The site on this target asks a binder to satisfy two kinds of chemistry at once. Greasy side chains (Met14, Phe18, Leu83, Met89) sit among polar ones (Ser15, Asn21, Asn59, the positively charged Lys22) and stretches of exposed backbone. A binder must cover the first without stranding the second.

The target is the PTS EIIB type-3 domain-containing protein from Anaerolineae; EIIB domains pass phosphate along during bacterial sugar uptake. The binder is a nanobody, whose three variable loops are called CDR1, CDR2 and CDR3. Its residues are numbered straight along the chain, not by an antibody scheme. Every structure and every outcome here comes from a computer model's prediction; no assay has measured any of them.

Target sequence: MSMYKVLIVCQGGMSSSFVVNKIKAAFRDHNEEIEMHAYAAMELVDYIDEVETVLVAPNVTYMMDNIEATCKAHGMEPIVIPLDYYGQMDGEAIRKLIIDSKK

Starting binder sequence: QVQLQESGGGLVQAGGSLRLSCAASGSTDRLFLMGWYRQAPGKEREQVAGIFGRNSLWYADSVKGRFTISRDNDTVYLQMNSLKPEDTAVYYCAAVAFIPGEPGTEEEYWGQGTQVTVSS

The predicted pose of the binder on its target:
């Protein structure tokens, strides 16, 4: 399988750091490689060209107009992580969102 | 508002054990994540372990198999076994509250820290 290049847009801090770790663990459990970084909405434009998938954490959906505009300018559509997946830190469910986005 | 109070730090010989506690008080019903960070002198603060929701856990690779995080209501514990000198650090309890009906905003809370020193 090819490497997955993913960016998560988040408010930063504690919850975002743990969810990234849970997603990485889920990919490791499937022997899949992922390069994943978390950035603030204002940083998205600086890194979006380096990734194939943009996820949006529920804690930054108040910035959704800006995130969508940046993604559309680069031919992409952002994927919002469902609140229940994020609140449970469900790395496997979020992995499936990433996998399905490439199909 | 949430306040976090750590306890259980101290000096221990390598190979020994300590149990850290973190008691949360205040408006604790919205806490969905509690965990532990640590900061050794001259190093950046790093994640140690987290507990989310009912039974979702995470551990840093450096502590897997030696540390166990658990939660009893508003108190989180970190059982630290087989301690090594490199575990020496200030350990911080941390928590995240999510405000129902206001997605996209959360509050982070930190304890003041408790020193753990592991002598060789």
């Amino acid at each position: 399988m090819s490497m997955y290049k993913v960016l998560i847009v988040c408010q930063g801090g504690m919850s975002s750091s743990f969810v990234v770790n849970k997603i990485k663990a889920a990919f490791r459990d499937h022997n899949e490689e992922i390069e994943m970084h978390a950035y603030a909405a204002m940083e998205l434009v600086d890194y979006i060209d380096e990734v194939e998938t943009v996820l949006v954490a529920p804690n930054v959906t108040y910035m959704m107009d800006n995130i969508e505009a940046t993604c559309k300018a680069h031919g992409m559509e952002p994927i919002v992580i469902p609140l229940d997946y994020y609140g449970q830190m469900d790395g496997e469910a979020i992995r499936k969102l990433i996998i399905d986005s490439k199909k | 508002q949430v306040q976090l109070q750590e306890s259980g730090g101290g000096l221990v010989q390598a190979g020994g054990s300590l149990r850290l506690s973190c008691a949360a008080s205040g408006s604790t019903d919205r806490l969905f994540l509690m965990g532990w960070y640590r900061q050794a002198p001259g190093k950046e603060r790093e994640q140690v372990a987290g507990i989310f929701g009912r039974n979702s856990l995470w551990y840093a690779d450096s502590v897997k198999g030696r540390f166990t995080i658990s939660r009893d209501n508003d108190t989180v514990y970190l059982q630290m076994n087989s301690l090594k000198p490199e575990d020496t650090a200030v350990y911080y309890c941390a928590a995240v509250a999510f405000i129902p009906g206001e997605p996209g905003t959360e509050e982070e809370y930190w304890g003041q820290g408790t020193q753990v020193t592991v002598s060789s």

In the starting model, the binder's Phe32 and Leu33 (CDR1), Phe52 and Trp58 (CDR2) and Phe98 (CDR3) supply most of the greasy cover. Ser56 and Glu106 supply hydrogen bonds. Each step below tries a replacement on the running best, which at first is this starting design.

## Step 1: Ser56Asn

Ser56, in CDR2, hydrogen-bonds to the target's Lys22 and to the backbone of Gln88. Hypothetically, would Ser56Asn make this binder worse at binding the target or better?

Result: Better, by prediction, so Asn56 joins the running best. Asn56 keeps both bonds and adds one to the backbone of Met89. The longer amide side chain probably helps it reach more partners. The whole pose also shifts, so the gain may not be wholly local.

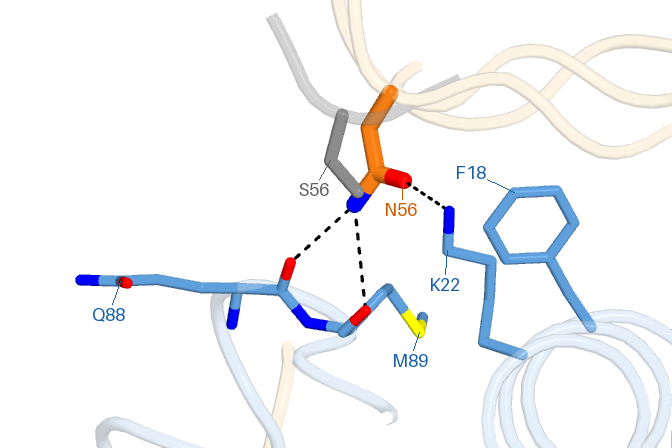
Close-up of Ser56Asn, with the old side chain gray, the new one orange and the target's Phe18, Lys22, Gln88 and Met89 blue. The close-ups each come from a single predicted structure, whose polar contacts are dashed; a bond that most other predictions lack is treated as absent in the text.

## Step 2: Trp58Phe

Trp58, in CDR2, lies against the target's Phe18, Asn21 and Lys22 and hydrogen-bonds to the backbone of Asn21. How does Trp58Phe alter the way the binder is predicted to recognise the target?

Result: Recognition worsens greatly in the model, and the running best stays as it is. Phe58 cannot be placed with confidence. Phenylalanine is aromatic but smaller, and its side chain cannot hydrogen-bond, which likely costs both cover and the link to Asn21.

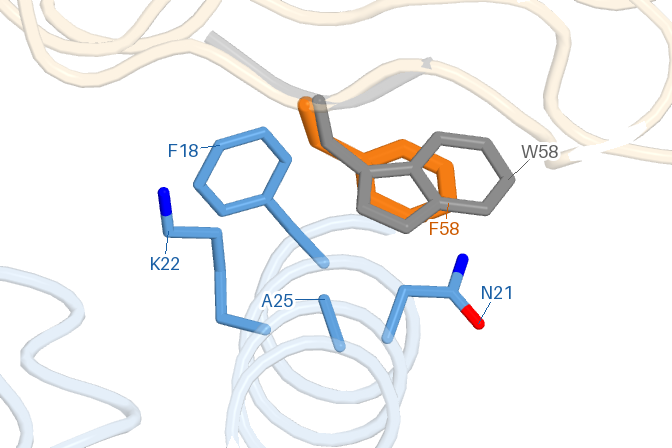
Close-up of Trp58Phe, with the target's Phe18, Asn21, Lys22 and Ala25 drawn.

## Step 3: Gly101Leu

Gly101, in CDR3, has no side chain to offer; its backbone hydrogen-bonds to the backbone of the target's Asn59. Is the predicted effect of Gly101Leu on affinity positive, negative, or null?

Result: Null, as far as the model can tell, and the replacement is not carried forward. Leu101 makes only glancing contact with Pro58, Asn59 and Leu83. Meanwhile, the binder's Phe98 loses Ser15 and Met89, and its Pro103 loses Asn59. The contacts do not show why these losses cost so little.

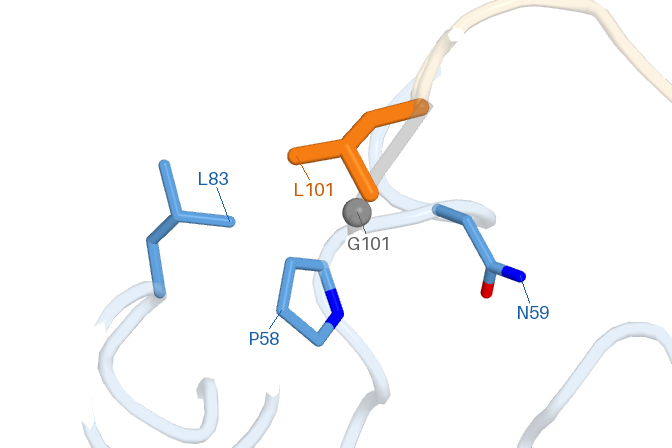
Close-up of Gly101Leu, with the target's Pro58, Asn59 and Leu83 drawn.

## Step 4: Phe98Asn

Phe98, in CDR3, rests on the target's Ser15 and Met89. Hypothetically, would Phe98Asn make this binder worse at binding the target or better?

Result: Neither better nor worse, the model suggests, and Phe98 stays in the running best. Asn98 finds no lasting partner on the target, and Glu106 loses its bonds to the backbone of Met14 and Ser15. The binder's Pro100, however, now rests on Tyr86 and Met89, which may offset part of the loss.

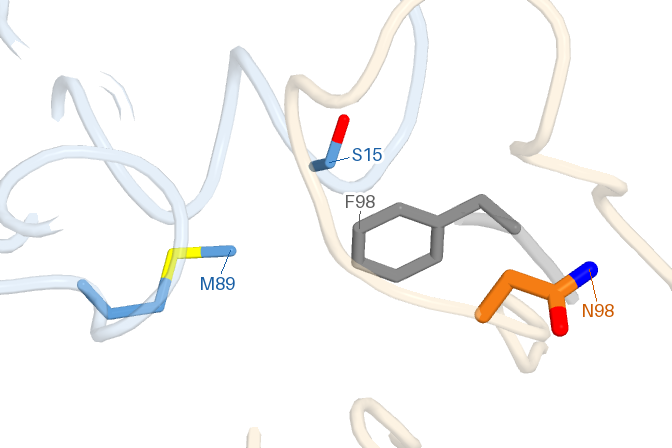
Close-up of Phe98Asn, with the target's Ser15 and Met89 drawn.

## Step 5: Glu106Tyr

Glu106, in CDR3, hydrogen-bonds to the target's Ser15 and to the backbone of Met14 and Ser15. How does Glu106Tyr alter the way the binder is predicted to recognise the target?

Result: Recognition worsens greatly by prediction, and Glu106 is kept. The model gives Tyr106 no reliable position. Tyrosine is bulkier and lacks glutamate's negative charge, so it is probably a poor stand-in among these polar partners.

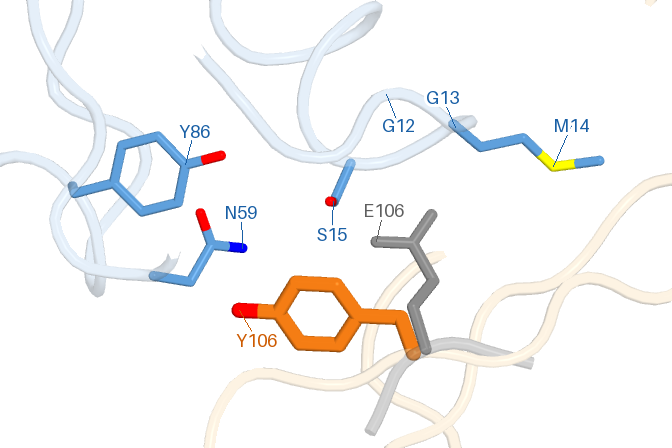
Close-up of Glu106Tyr, the variant laid onto the earlier design's pose, with the target's Gly12, Gly13, Met14, Ser15, Asn59 and Tyr86 drawn.

## Step 6: Gly101Tyr

Gly101 is tried again, its backbone still bonded to that of the target's Asn59. Is the predicted effect of Gly101Tyr on affinity positive, negative, or null?

Result: Negative, according to the model, so glycine remains. Tyr101 settles against nothing on the target. Phe98 loses Ser15 and Met89, and Glu106 loses the backbone of Met14. A large ring may crowd this spot, whereas the smaller leucine is predicted to be tolerated.

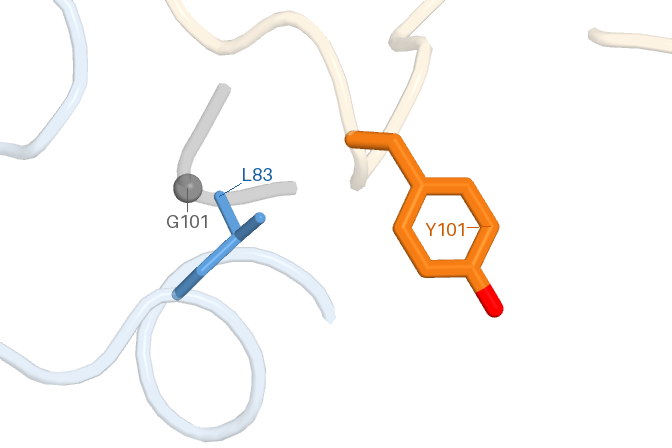
Close-up of Gly101Tyr, the old binder laid onto the new pose, with the target's Leu83 drawn.

## Step 7: Leu33Asn with Leu57Phe

Leu33, in CDR1, lies against the target's Met14 and Phe18. Leu57, in CDR2, uses its backbone to hydrogen-bond to Lys22. Hypothetically, would Leu33Asn and Leu57Phe together make this binder worse at binding the target or better?

Result: Much worse, in the model's estimate, and neither replacement is kept. Neither new residue can be placed reliably. Polar asparagine is a likely mismatch for greasy Met14 and Phe18, but the pair is tested together, so the blame cannot be divided.

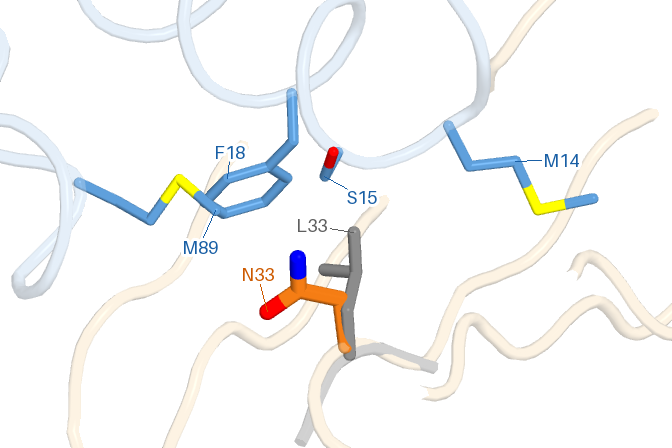
Close-up of Leu33Asn, the variant laid onto the earlier design's pose, with the target's Met14, Ser15, Phe18 and Met89 drawn.

## Step 8: Asn56Asp with Glu102Tyr

Asn56 hydrogen-bonds to the target's Lys22 and to the backbone of Gln88 and Met89. Glu102, in CDR3, only grazes Gln11 and Asn59. How do Asn56Asp and Glu102Tyr together alter the way the binder is predicted to recognise the target?

Result: Recognition worsens, the model indicates, and the running best is unchanged. Asp56 forms a salt bridge with Lys22 but loses both backbone bonds, while Tyr102 finds no stable contact. The added charge pairing evidently does not make up for the other changes, though the pose shifts and the two effects cannot be separated.

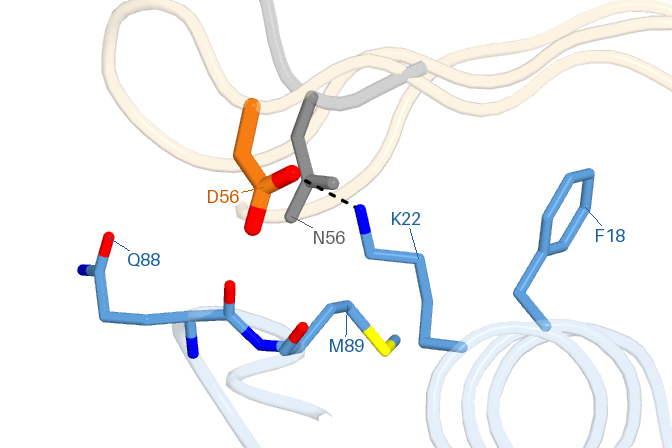
Close-up of Asn56Asp, with the target's Phe18, Lys22, Gln88 and Met89 drawn.

## Step 9: Phe98Tyr

Phe98, resting on the target's Ser15 and Met89, is tested a second time. Is the predicted effect of Phe98Tyr on affinity positive, negative, or null?

Result: Negative, by prediction, and Phe98 stays. Tyr98 loses both contacts, and Glu106 again loses its bonds to the backbone of Met14 and Ser15. Asn98 shows the same losses without a penalty, so these contacts alone do not explain the result.

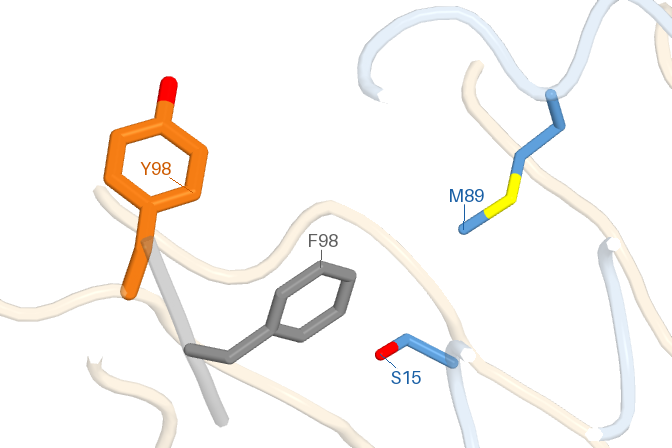
Close-up of Phe98Tyr, with the target's Ser15 and Met89 drawn.

## Step 10: Pro100Leu

Pro100, in CDR3, lies against the target's Gly87. Hypothetically, would Pro100Leu make this binder worse at binding the target or better?

Result: Worse, the model predicts, so proline is retained. Leu100 holds no lasting contact, Phe98 comes away from Ser15 and Met89, and Pro103 leaves Asn59. Leucine is more flexible than proline, so the loop may hold its shape less well.

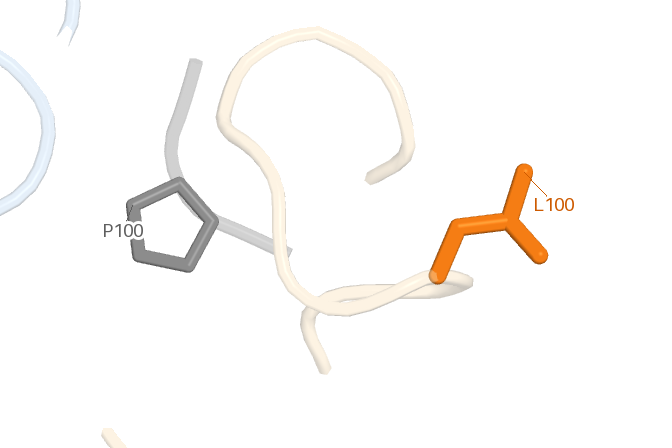
Close-up of Pro100Leu, the old binder laid onto the new pose, with no target residue close enough to be drawn.

## Step 11: Asn56Met

Asn56 still bonds to the target's Lys22 and to the backbone of Gln88 and Met89. How does Asn56Met alter the way the binder is predicted to recognise the target?

Result: Recognition worsens greatly in the model, and Asn56 stays. Met56 has no dependable placement. Its greasy side chain cannot replace asparagine's hydrogen bonds, which is the likely reason.

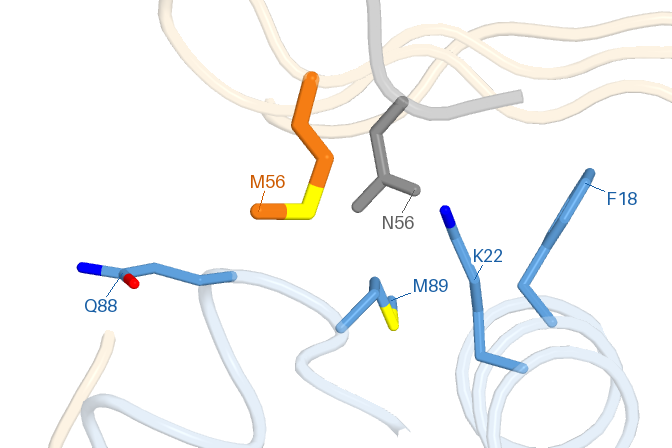
Close-up of Asn56Met, with the target's Phe18, Lys22, Gln88 and Met89 drawn.

## Step 12: Ala94Gly with Glu106Tyr

Ala94, in CDR3, touches the target's Met14, while Glu106 bonds to Ser15 and to the backbone of Met14 and Ser15. Is the predicted effect of Ala94Gly and Glu106Tyr together on affinity positive, negative, or null?

Result: Negative, and strongly so by prediction; the running best stands. Neither new residue is confidently placed. Glu106Tyr alone is already predicted to do great harm, so it may account for this result. What Ala94Gly adds remains unknown.

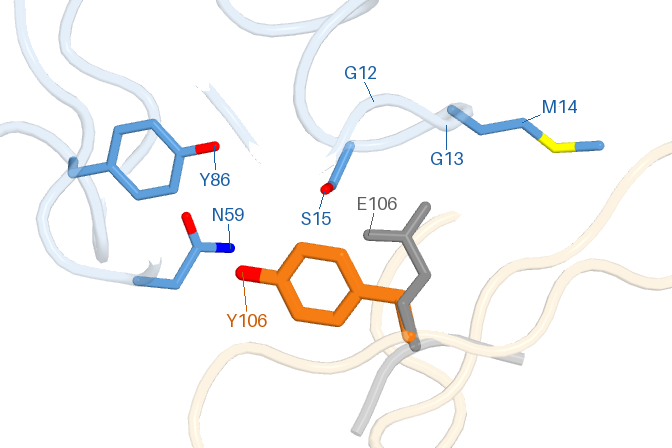
Close-up of Glu106Tyr, the variant laid onto the earlier design's pose, with the target's Gly12, Gly13, Met14, Ser15, Asn59 and Tyr86 drawn.

## Step 13: Ile51Met

Ile51, in CDR2, sits at the edge of the interface and makes only slight contact with the target's Phe18. Hypothetically, would Ile51Met make this binder worse at binding the target or better?

Result: Worse, on the model's reckoning, and isoleucine is kept. Met51 makes the same slight contact. The visible losses lie elsewhere: Phe98 leaves Ser15, and Glu106 loses the backbone of Met14 and Ser15. Nothing at position 51 itself explains them.

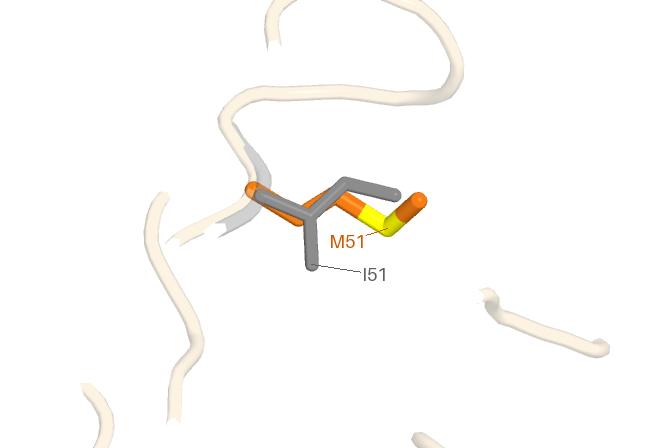
Close-up of Ile51Met, with no target residue close enough to be drawn.

## Step 14: Leu33Gly

Leu33 lies against the target's Met14 and Phe18. How does Leu33Gly alter the way the binder is predicted to recognise the target?

Result: Recognition worsens greatly, according to the model, and Leu33 remains. Gly33 has no reliable position. Removing the side chain leaves nothing greasy to cover Met14 and Phe18, which probably explains the damage.

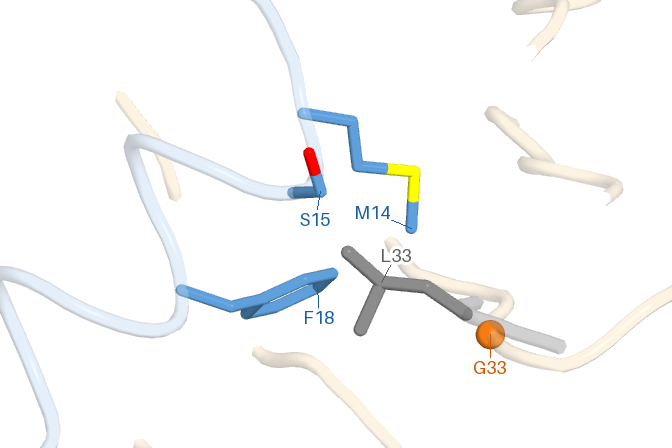
Close-up of Leu33Gly, with the target's Met14, Ser15 and Phe18 drawn.

## Step 15: Thr105Arg

Thr105, in CDR3, has no lasting contact with the target. Is the predicted effect of Thr105Arg on affinity positive, negative, or null?

Result: Positive, and by a large margin in the model, so Arg105 enters the running best beside Asn56. Arg105 now lies against Tyr62; its longer side chain likely makes that possible. The pose also shifts, and Phe32 gains Ser15 and Gly87, so the new contact may not be the whole story.

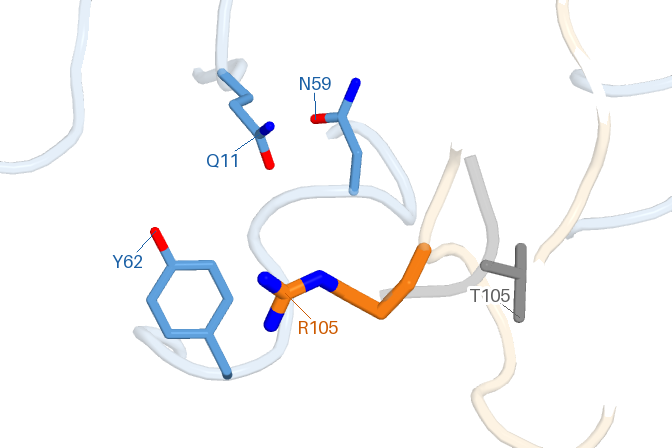
Close-up of Thr105Arg, the old binder laid onto the new pose, with the target's Gln11, Asn59 and Tyr62 drawn.

## Step 16: Phe52Thr with Glu108Ile

Phe52, in CDR2, covers the target's Phe18, Lys22 and Met89. Glu108, in CDR3, touches Met14 and hydrogen-bonds to its backbone. Hypothetically, would Phe52Thr and Glu108Ile together make this binder worse at binding the target or better?

Result: Much worse, by prediction, and both replacements are dropped. Thr52 touches Gln88 and Met89 but no longer Phe18; Ile108 still touches Met14 but loses the hydrogen bond. Lost aromatic cover and a lost polar link are both plausible causes, and the test cannot separate them.

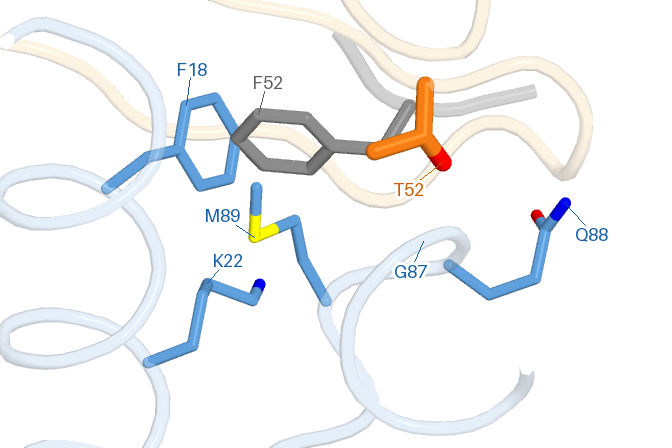
Close-up of Phe52Thr, with the target's Phe18, Lys22, Gly87, Gln88 and Met89 drawn.

## Step 17: Phe32Leu

Phe32, in CDR1, rests on the target's Ser15, Gly87 and Met89. How does Phe32Leu alter the way the binder is predicted to recognise the target?

Result: Recognition worsens greatly in the model, and Phe32 is kept. Leu32 holds none of the three contacts, and the binder's Tyr37 and Gln47 both lose Phe18. Leucine is greasy too, but smaller and not aromatic, so it probably covers too little here.

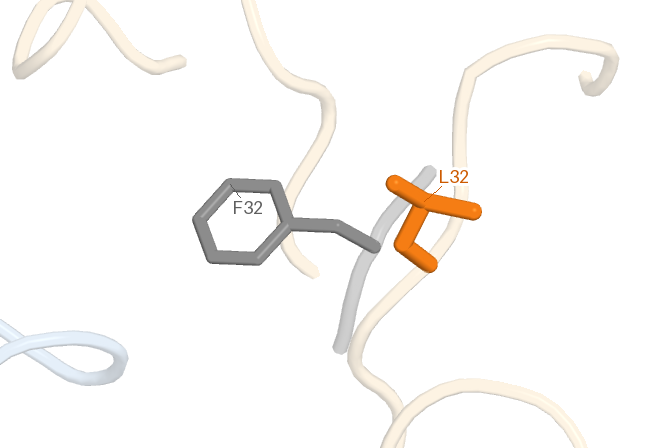
Close-up of Phe32Leu, the old binder laid onto the new pose, with no target residue close enough to be drawn.

## Step 18: Leu57Thr with Pro103Tyr

Leu57 hydrogen-bonds to the target's Lys22 through its backbone, and Pro103, in CDR3, just brushes Pro58. Is the predicted effect of Leu57Thr and Pro103Tyr together on affinity positive, negative, or null?

Result: Positive, the model predicts, and both replacements are carried forward. Thr57 keeps the backbone bond, while Tyr103 now lies against Leu83. The larger aromatic side chain may add useful cover, but the two replacements are never tested apart.

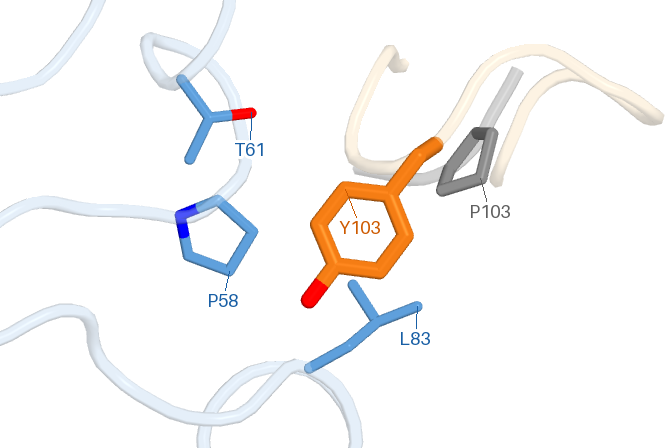
Close-up of Pro103Tyr, with the target's Pro58, Thr61 and Leu83 drawn.

## Which design ends up best?

The overall best is the last running best, carrying Ser56Asn, Leu57Thr, Pro103Tyr and Thr105Arg. It is predicted to bind far better than the starting design, and the model places its interface with confidence.

Final binder sequence: QVQLQESGGGLVQAGGSLRLSCAASGSTDRLFLMGWYRQAPGKEREQVAGIFGRNNTWYADSVKGRFTISRDNDTVYLQMNSLKPEDTAVYYCAAVAFIPGEYGREEEYWGQGTQVTVSS

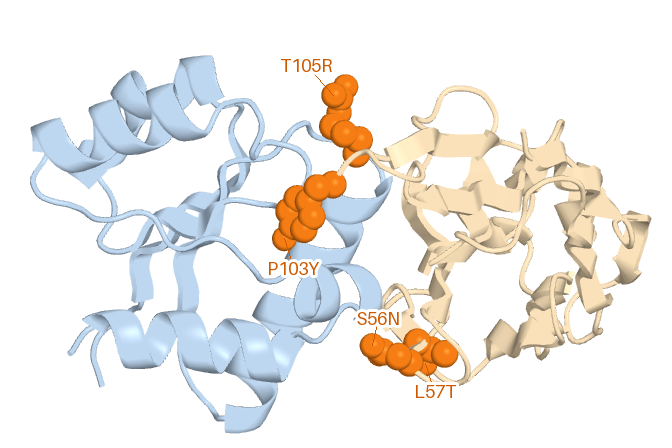
The whole final complex, with the target pale blue, the binder pale orange and the side chains that differ from the start shown as orange spheres.

## What does this target want from a binder?

The predictions favor greasy cover where the target is greasy. Position 33 needs a side chain like leucine's against Phe18 and its surroundings; glycine fails there, and asparagine fails in a paired test. Position 32 favors phenylalanine over leucine. Position 58 favors tryptophan, which combines broad aromatic cover with a hydrogen bond. Phenylalanine at 52 also looks valuable, though its only test is paired with a change at 108.

Polar partners need matching too. Asparagine at 56 serves Lys22 and the backbone of Gln88 and Met89 better than serine, and far better than methionine. Aspartate there looks unpromising, but it is tested only alongside Glu102Tyr. Glutamate at 106 should stay, since tyrosine is strongly disfavored.

The rest of CDR3 calls for care. Arginine at 105, reaching Tyr62, brings the largest predicted gain. Tyrosine at 103 and threonine at 57 help as a pair, with their shares unknown. Position 101 tolerates leucine but not tyrosine, proline is preferred at 100, and 98 accepts asparagine but not tyrosine, for reasons the contacts leave open.

What to avoid, then, is greasy side chains in place of hydrogen-bonding ones, loss of bulk over Phe18, and the assumption that a bigger ring always helps.